# Editing a minibinder against a Brachybacterium mRNA interferase

The target was an mRNA interferase from an unclassified Brachybacterium.

Target sequence: MIRGSVWWIDFGDPFGSEPGYRRPGVVVSSDRFNASRISTLHIVPLTTSLGWSAAPGNVEIARGTAELPRDCVANVSQTHVVDRRRLDQRIGDLPMEIMSRIDAGLRLVFDL

Starting binder sequence: GEKVELSLKIKEPFSEEQKKEIIKMANDLKKKLKEKGYDYEVDIKEPSSKNILIDISNSSNEEPSEEADKIIIELVKKLMAKGIIVIPPIGEWR

All structures and outcomes described here were predicted by computer, not measured in an experiment.

## Step 1: position 69

Editing aspartate 69 to glutamate, in the binder's second helix, seemed to enhance predicted affinity over the starting design, the first reference. Asp69 had no stable contact with the target, whereas Glu69 hydrogen-bonded to target Ser49, probably because its extra methylene brought the carboxylate within reach. Binder Arg94 also gained a hydrogen bond to that serine, while binder Leu6 lost contact with target Trp52. This design became the reference.

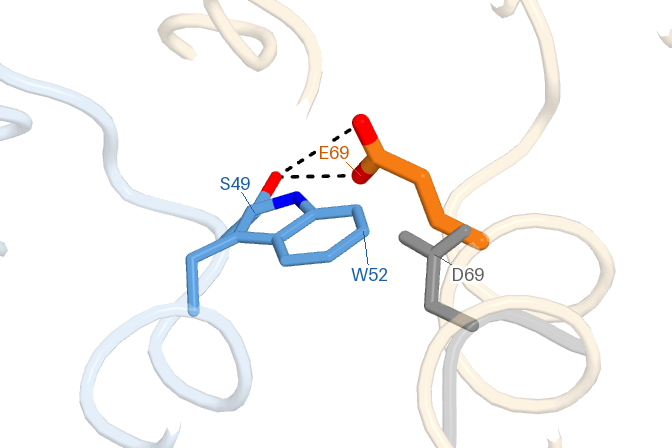
Aspartate 69 to glutamate, with the old side chain in gray, the new one in orange, and target Ser49 and Trp52 in blue. Throughout, dashed lines are the polar contacts of just the one model drawn; the text follows the consensus of the predictions, so the two can differ.

## Step 2: position 88

Predicted binding after editing proline 88 to leucine, in the binder's C-terminal loop, remained comparable. Leucine kept proline's contact with target Trp52 and its backbone hydrogen bond to target Gln78, which may explain the tie. It no longer touched target Ala55, and binder Val76 and Arg94 lost their respective contacts with target Trp52 and Ser49. The reference kept Pro88.

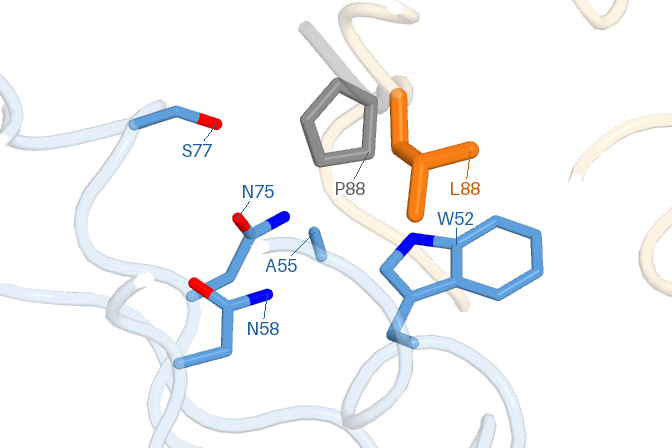
Proline 88 to leucine, with target Trp52, Ala55 and Asn75.

## Step 3: positions 69, 80 and 91

The predicted effect of editing glutamate 69 to serine, methionine 80 to tryptophan and glycine 91 to tyrosine was much weaker binding. In the reference, helix residues Glu69 and Met80 met target Ser49 and Pro56, and the loop backbone at Gly91 hydrogen-bonded to target Arg23. The variant could not be placed reliably and was dropped. Lost reach at 69 or added bulk at 80 or 91 could have been responsible.

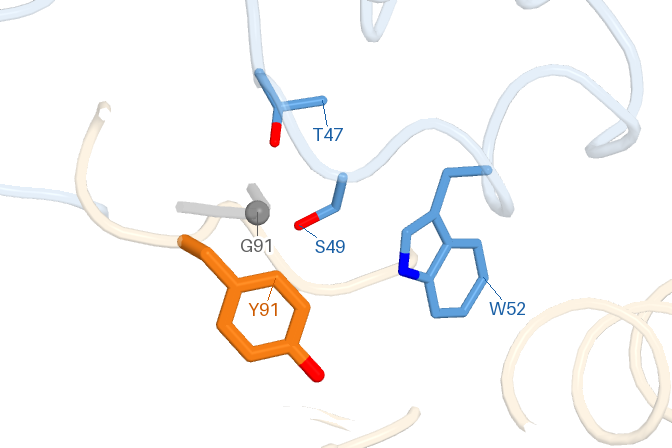
Glycine 91 to tyrosine, with target Thr47, Ser49 and Trp52.

## Step 4: positions 76 and 93

Against the reference, editing valine 76 to alanine and tryptophan 93 to lysine lost heavily on predicted binding. Binder Val76 had rested against target Trp52, while Trp93 in the binder's loop covered a broad target patch including Trp8, Arg23, Pro24, Leu46 and Arg70. No dependable complex emerged. A positive charge may have suited those arginines poorly, although the edits were not tested separately. Neither was kept.

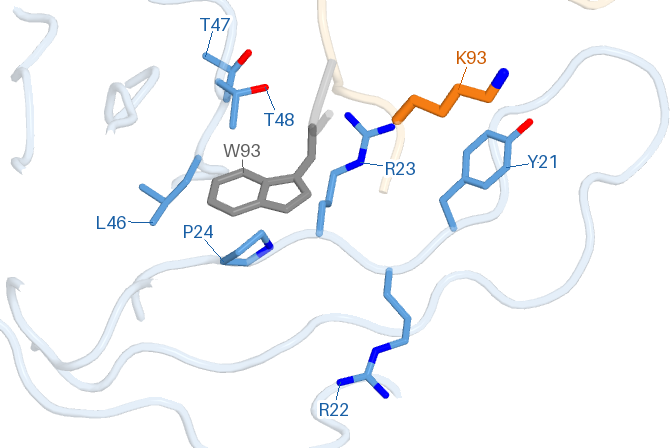
Tryptophan 93 to lysine, overlaid on the reference pose, with target Arg23, Pro24, Leu46 and Thr48.

## Step 5: positions 44, 76 and 93

Editing isoleucine 44 to valine, valine 76 to alanine and tryptophan 93 to methionine seemed to enhance computed affinity. Position 44, in the binder's second strand, had no lasting target contact before or after. Ala76 still touched target Trp52, and binder Leu6 regained contact with that ring. Met93 covered less than tryptophan had, retaining target Arg23, Pro24, Thr47 and Thr48. Binder Met80 lost target Pro56, and binder Arg94 lost its bond to target Ser49.

These contacts did not readily explain the gain. However, alanine 76 had now appeared in an improved design, pointing to lysine as the likelier problem in step 4. All three edits entered the reference.

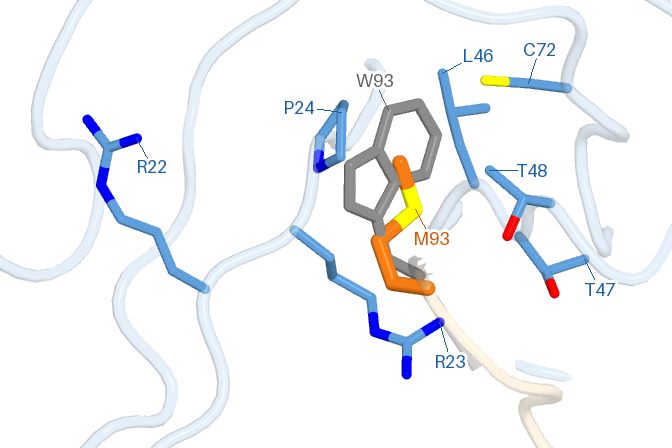
Tryptophan 93 to methionine, with target Arg23, Pro24, Thr47 and Thr48.

## Step 6: positions 76, 77 and 91

Modelled binding after editing alanine 76 to tyrosine, lysine 77 to leucine and glycine 91 to threonine deteriorated sharply. The binder's Ala76 and Lys77 had lain against target Trp52 and Ala54, with Gly91 bonded to target Arg23. The variant's position was uncertain. Tyrosine may have crowded the helix interface, or branched threonine may have restricted the loop. The reference stood.

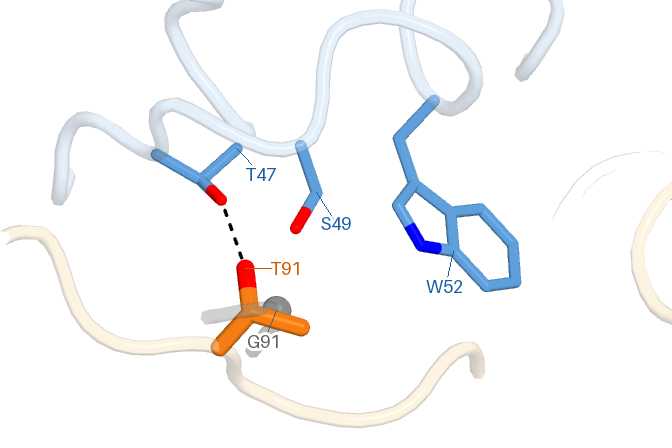
Glycine 91 to threonine, with target Thr47, Ser49 and Trp52.

## Step 7: positions 69, 73 and 87

The expected effect of editing glutamate 69 to tryptophan, isoleucine 73 to methionine and isoleucine 87 to alanine was far weaker binding. Binder Ile73 had fitted against target Gly51 and Trp52, while Ile87, in the binder's fourth strand, only grazed target Ser77 and Gln78. Replacing the carboxylate that bonded to target Ser49 with a bulky ring was one plausible cost, but no trustworthy arrangement was available to check. The edits were discarded.

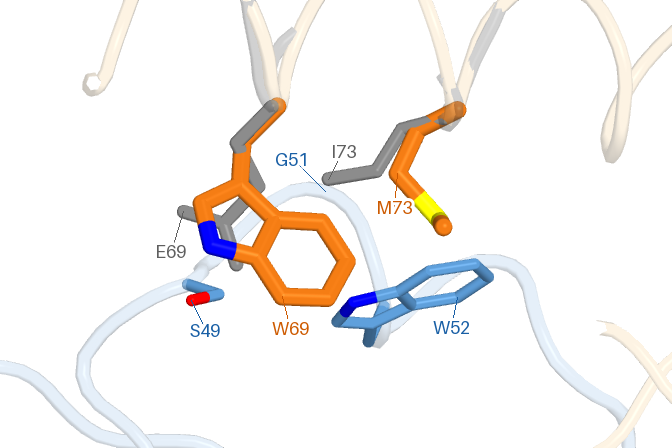
Isoleucine 73 to methionine and glutamate 69 to tryptophan, overlaid on the reference pose, with target Ser49, Gly51 and Trp52.

## Step 8: positions 2, 88 and 89

Against the reference, editing glutamate 2 to threonine, proline 88 to serine and proline 89 to arginine lost by a wide margin on predicted binding. Binder Glu2 had sat near the like charge of target Glu18. Both prolines had touched target Trp52, their backbones bonding to target Gln78 and Asn75. The variant had no clear placement and was set aside. Proline restricts backbone rotation, so losing both may have loosened the loop.

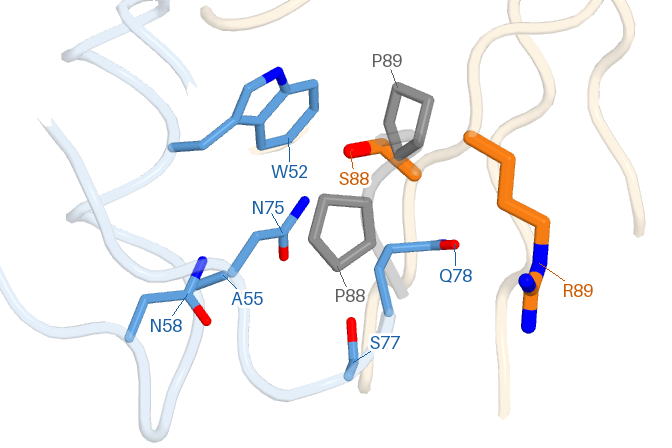
Proline 88 to serine and proline 89 to arginine, with target Trp52, Ala55, Asn75 and Gln78.

## Step 9: positions 2, 88 and 93

Editing glutamate 2 to threonine, proline 88 to serine and methionine 93 to glutamate seemed to diminish predicted affinity greatly. Even with binder Pro89 retained, the complex was unresolved. Serine offered less nonpolar surface to target Trp52 and Ala55, and glutamate put a charge where methionine had lain against target Arg23 and Pro24. Either might have outweighed any relief of repulsion at binder position 2. The reference was unchanged.

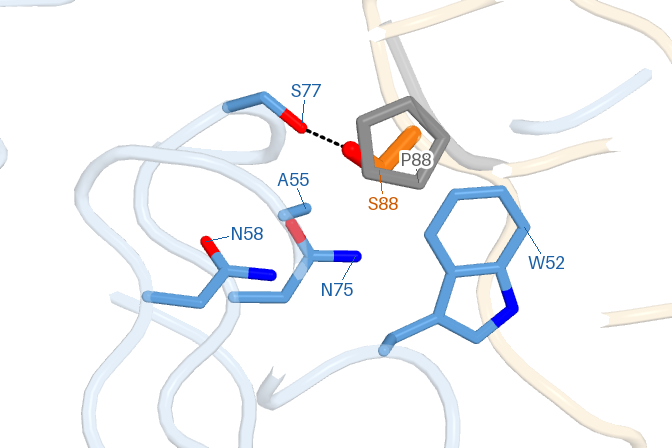
Proline 88 to serine, with target Trp52, Ala55 and Asn75.

## Step 10: positions 2, 73 and 92

Computed binding after editing glutamate 2 to glutamine, isoleucine 73 to glutamate and glutamate 92 to arginine deteriorated markedly. Binder Gln2 touched target Pro14, and binder Glu63 gained a salt bridge with target Arg23. Arg92 preserved the loop's backbone bonds to target Thr47, Thr48 and Ser49.

The binder's helix, however, lost contacts. Glu73 kept target Trp52 but not Gly51, and binder Lys77 and Met80 parted from target Ala54 and Ala55. A charge on this nonpolar face may have been costly, though the other edits could not be cleared. None was kept.

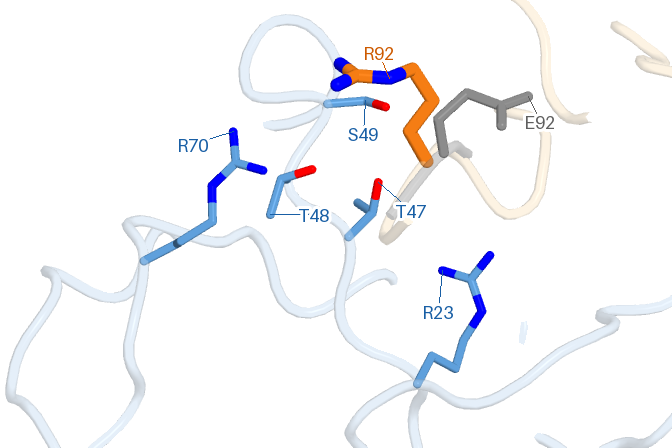
Glutamate 92 to arginine, with target Arg23, Thr47, Thr48, Ser49 and Arg70.

## Step 11: positions 69, 88 and 89

The predicted effect of editing glutamate 69 to isoleucine, proline 88 to aspartate and proline 89 to glycine was much weaker binding. No convincing complex was found. Isoleucine's side chain could not hydrogen-bond to target Ser49, and the rigid rings beside target Trp52 gave way to a charged residue and a very flexible one. Any of these could have contributed, and the reference stayed.

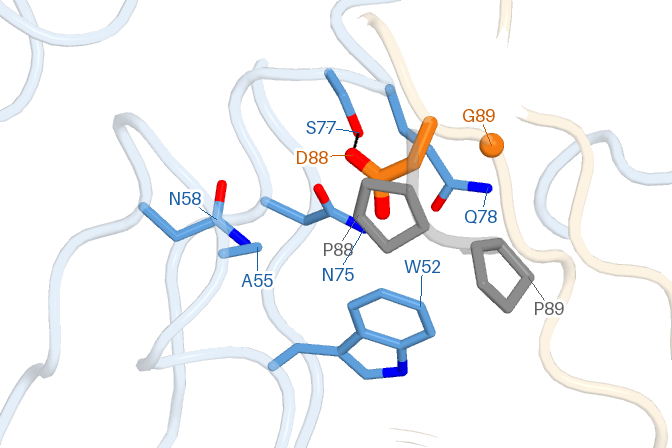
Proline 88 to aspartate and proline 89 to glycine, with target Trp52, Ala55, Asn75 and Gln78.

## Step 12: positions 69 and 90

Against the reference, editing glutamate 69 to arginine and isoleucine 90 to proline fell far behind on modelled binding. Binder Ile90 had nestled against target Arg23, Pro45 and Gln78, with a backbone bond to target Asn75. The new contacts could not be established. Proline may have distorted this stretch of loop, while arginine reversed the charge beside target Ser49. Both edits were dropped.

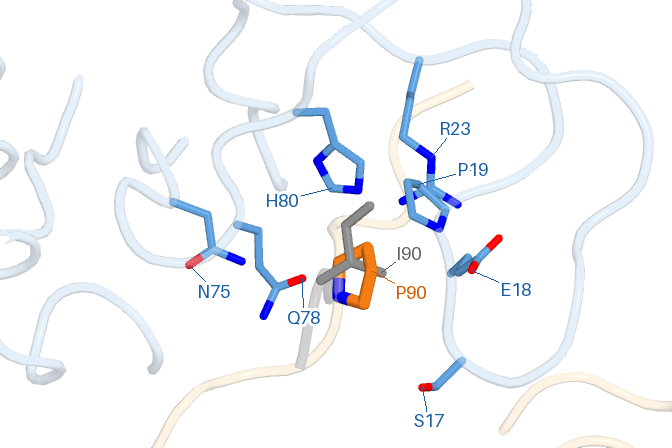
Isoleucine 90 to proline, with target Arg23, Asn75, Gln78 and His80.

## Step 13: positions 89 and 93

Editing proline 89 to lysine and methionine 93 to tyrosine seemed to diminish computed affinity severely. These loop residues had met target Trp52 and the patch around target Pro24, respectively, and the variant had no reliable fit. Tryptophan had been accommodated at 93 earlier, so size alone was an unlikely explanation. Losing the proline may have mattered, but the pairing left this open. The reference held.

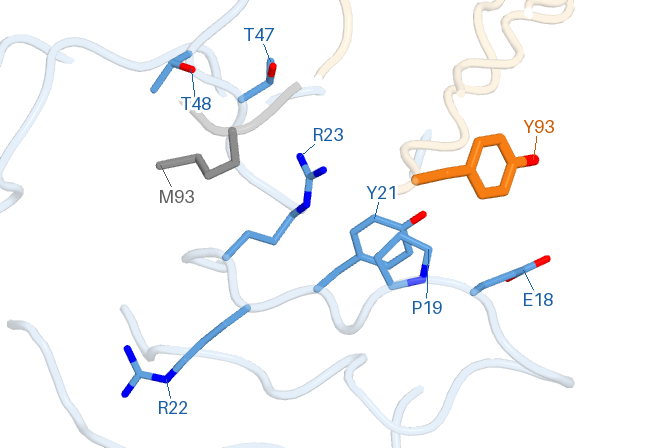
Methionine 93 to tyrosine, overlaid on the reference pose, with target Tyr21, Arg23, Thr47 and Thr48.

## Step 14: position 91

The expected effect of editing glycine 91 to phenylalanine was far weaker binding. Gly91 had bonded to target Arg23 through its backbone, and this edit alone left the binder without a credible position. Glycine fits tight spaces and adopts backbone angles that other residues resist, so the loop may have needed either property. This agreed with steps 3 and 6, and glycine stayed.

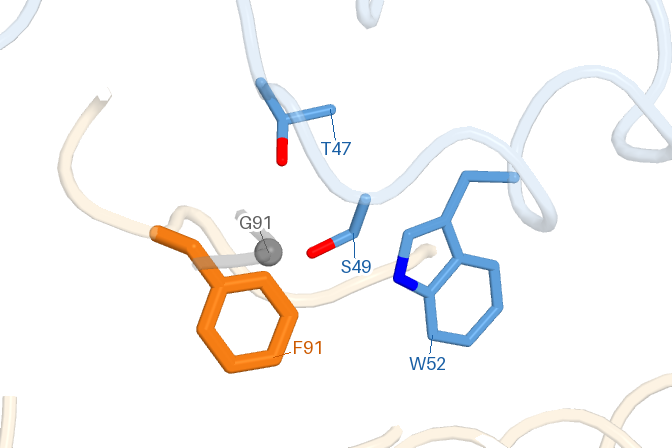
Glycine 91 to phenylalanine, with target Thr47, Ser49 and Trp52.

## Step 15: positions 70 and 92

Against the reference, editing lysine 70 to asparagine and glutamate 92 to tyrosine won on predicted binding. Position 70, in the binder's second helix, made no persistent target contact in either form. Tyr92 kept glutamate's backbone hydrogen bonds to target Thr47, Thr48 and Ser49, including the one to the Thr48 main chain. The unchanged contacts did not explain the gain, and neither edit could be credited alone. Both entered the reference.

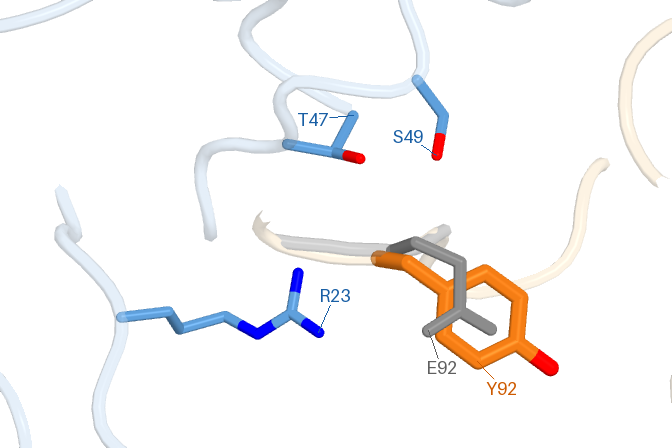
Glutamate 92 to tyrosine, with target Arg23, Thr47 and Ser49.

## Step 16: positions 80 and 91

Editing methionine 80 to isoleucine and glycine 91 to phenylalanine seemed to diminish modelled affinity greatly. Binder Met80 had leaned on target Ala54 and Ala55, and the variant could not be positioned with any certainty. Phenylalanine 91 had been enough for such a loss in step 14, so the result said little about isoleucine 80. Neither edit was retained.

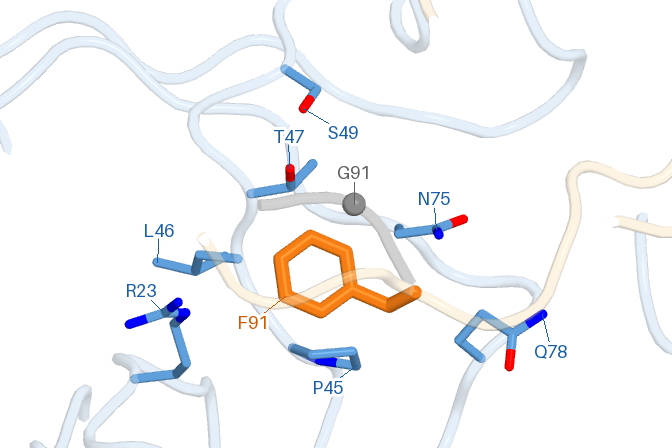
Glycine 91 to phenylalanine, with target Arg23, Pro45, Thr47 and Asn75.

## Step 17: positions 87 and 89

Predicted binding after editing isoleucine 87 to phenylalanine and proline 89 to lysine deteriorated. The binder shifted on the target. Phe87 reached target Pro56, Ser77 and Val109, while Lys89 lay against target Gln78, giving up proline's contacts with target Trp52 and Asn75. Binder Val4, Glu69 and Ile72 gained contacts with that tryptophan.

In exchange, binder Pro88 and Ile90 lost their backbone bonds to target Gln78 and Asn75, and Ile90 left target Pro45. The new contacts apparently did not compensate for unseating the loop, and the reference remained.

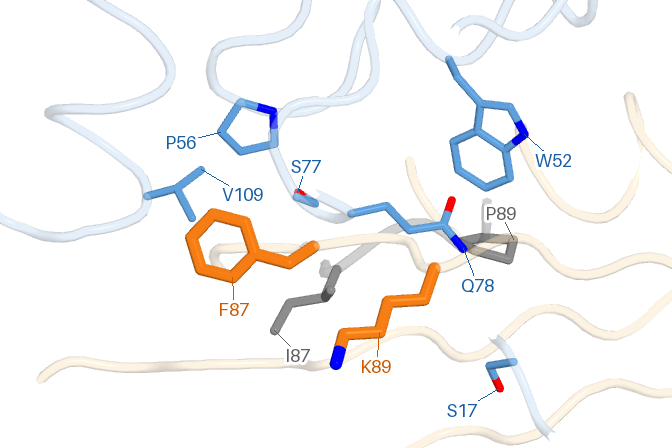
Proline 89 to lysine and isoleucine 87 to phenylalanine, with target Trp52, Pro56, Ser77, Gln78 and Val109.

## Step 18: position 91

The computed effect of editing glycine 91 to glutamate was much weaker binding. Although the glycine backbone had bonded to target Arg23, offering that arginine an opposite charge produced no well-defined complex. With aromatic, branched and acidic replacements all faring poorly, the constraint was probably space or backbone shape. The edit was not kept.

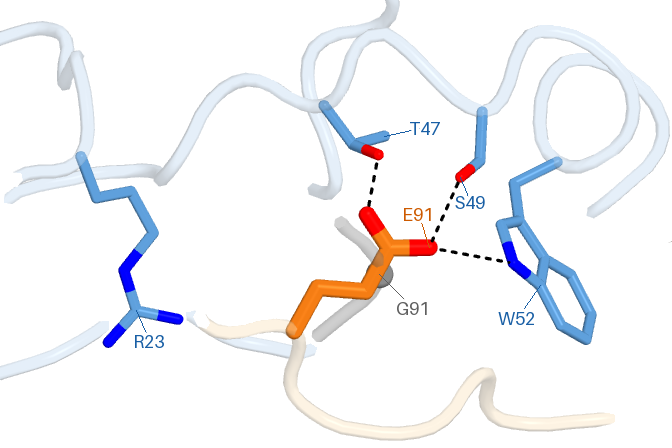
Glycine 91 to glutamate, with target Arg23, Thr47, Ser49 and Trp52.

## The final design and what the target favored

The best design was that of step 15, predicted to bind far better than the start. It carried isoleucine 44 to valine, aspartate 69 to glutamate, lysine 70 to asparagine, valine 76 to alanine, glutamate 92 to tyrosine and tryptophan 93 to methionine.

Final binder sequence: GEKVELSLKIKEPFSEEQKKEIIKMANDLKKKLKEKGYDYEVDVKEPSSKNILIDISNSSNEEPSEEAENIIIELAKKLMAKGIIVIPPIGYMR

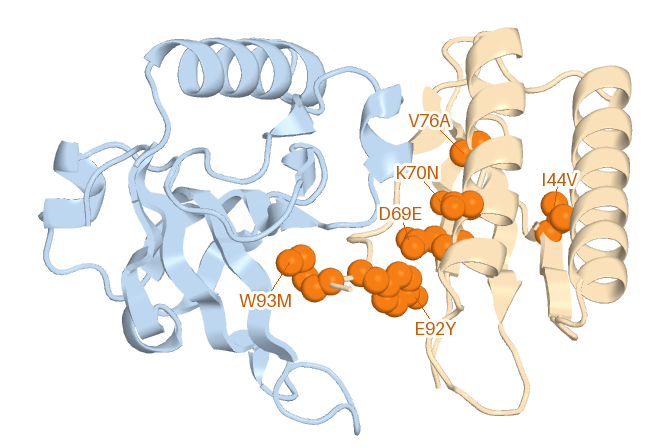
The final complex, with the target in pale blue, the binder in pale orange, and side chains that differ from the start as orange spheres.

The predictions favored a largely nonpolar surface around target Trp52, Ala54 and Ala55, supplied by binder Leu6, Ile73, Ala76, Met80, Pro88, Pro89 and the long side chain of Lys77. Leucine was tolerated at 88. At the edge of this surface they favored glutamate over aspartate at binder position 69, long enough to reach target Ser49. This was the only gain traced to a single edit.

They also favored a terminal loop, binder residues 88 to 94, with its backbone hydrogen-bonded to target Gln78, Asn75, Arg23, Thr47 to Ser49, and Arg70. That loop did best with rigid proline at 89, hydrophobic isoleucine at 90, glycine at 91, tyrosine at 92 and nonpolar methionine at 93, although only the glycine was tested alone.

The clearest thing to avoid was a side chain at 91. With less certainty, because the edits came in groups, the predictions also disfavored charges at 73 or 93, replacing Pro89, proline at 90, and extra side-chain contact gained at the expense of the loop's backbone hydrogen bonds.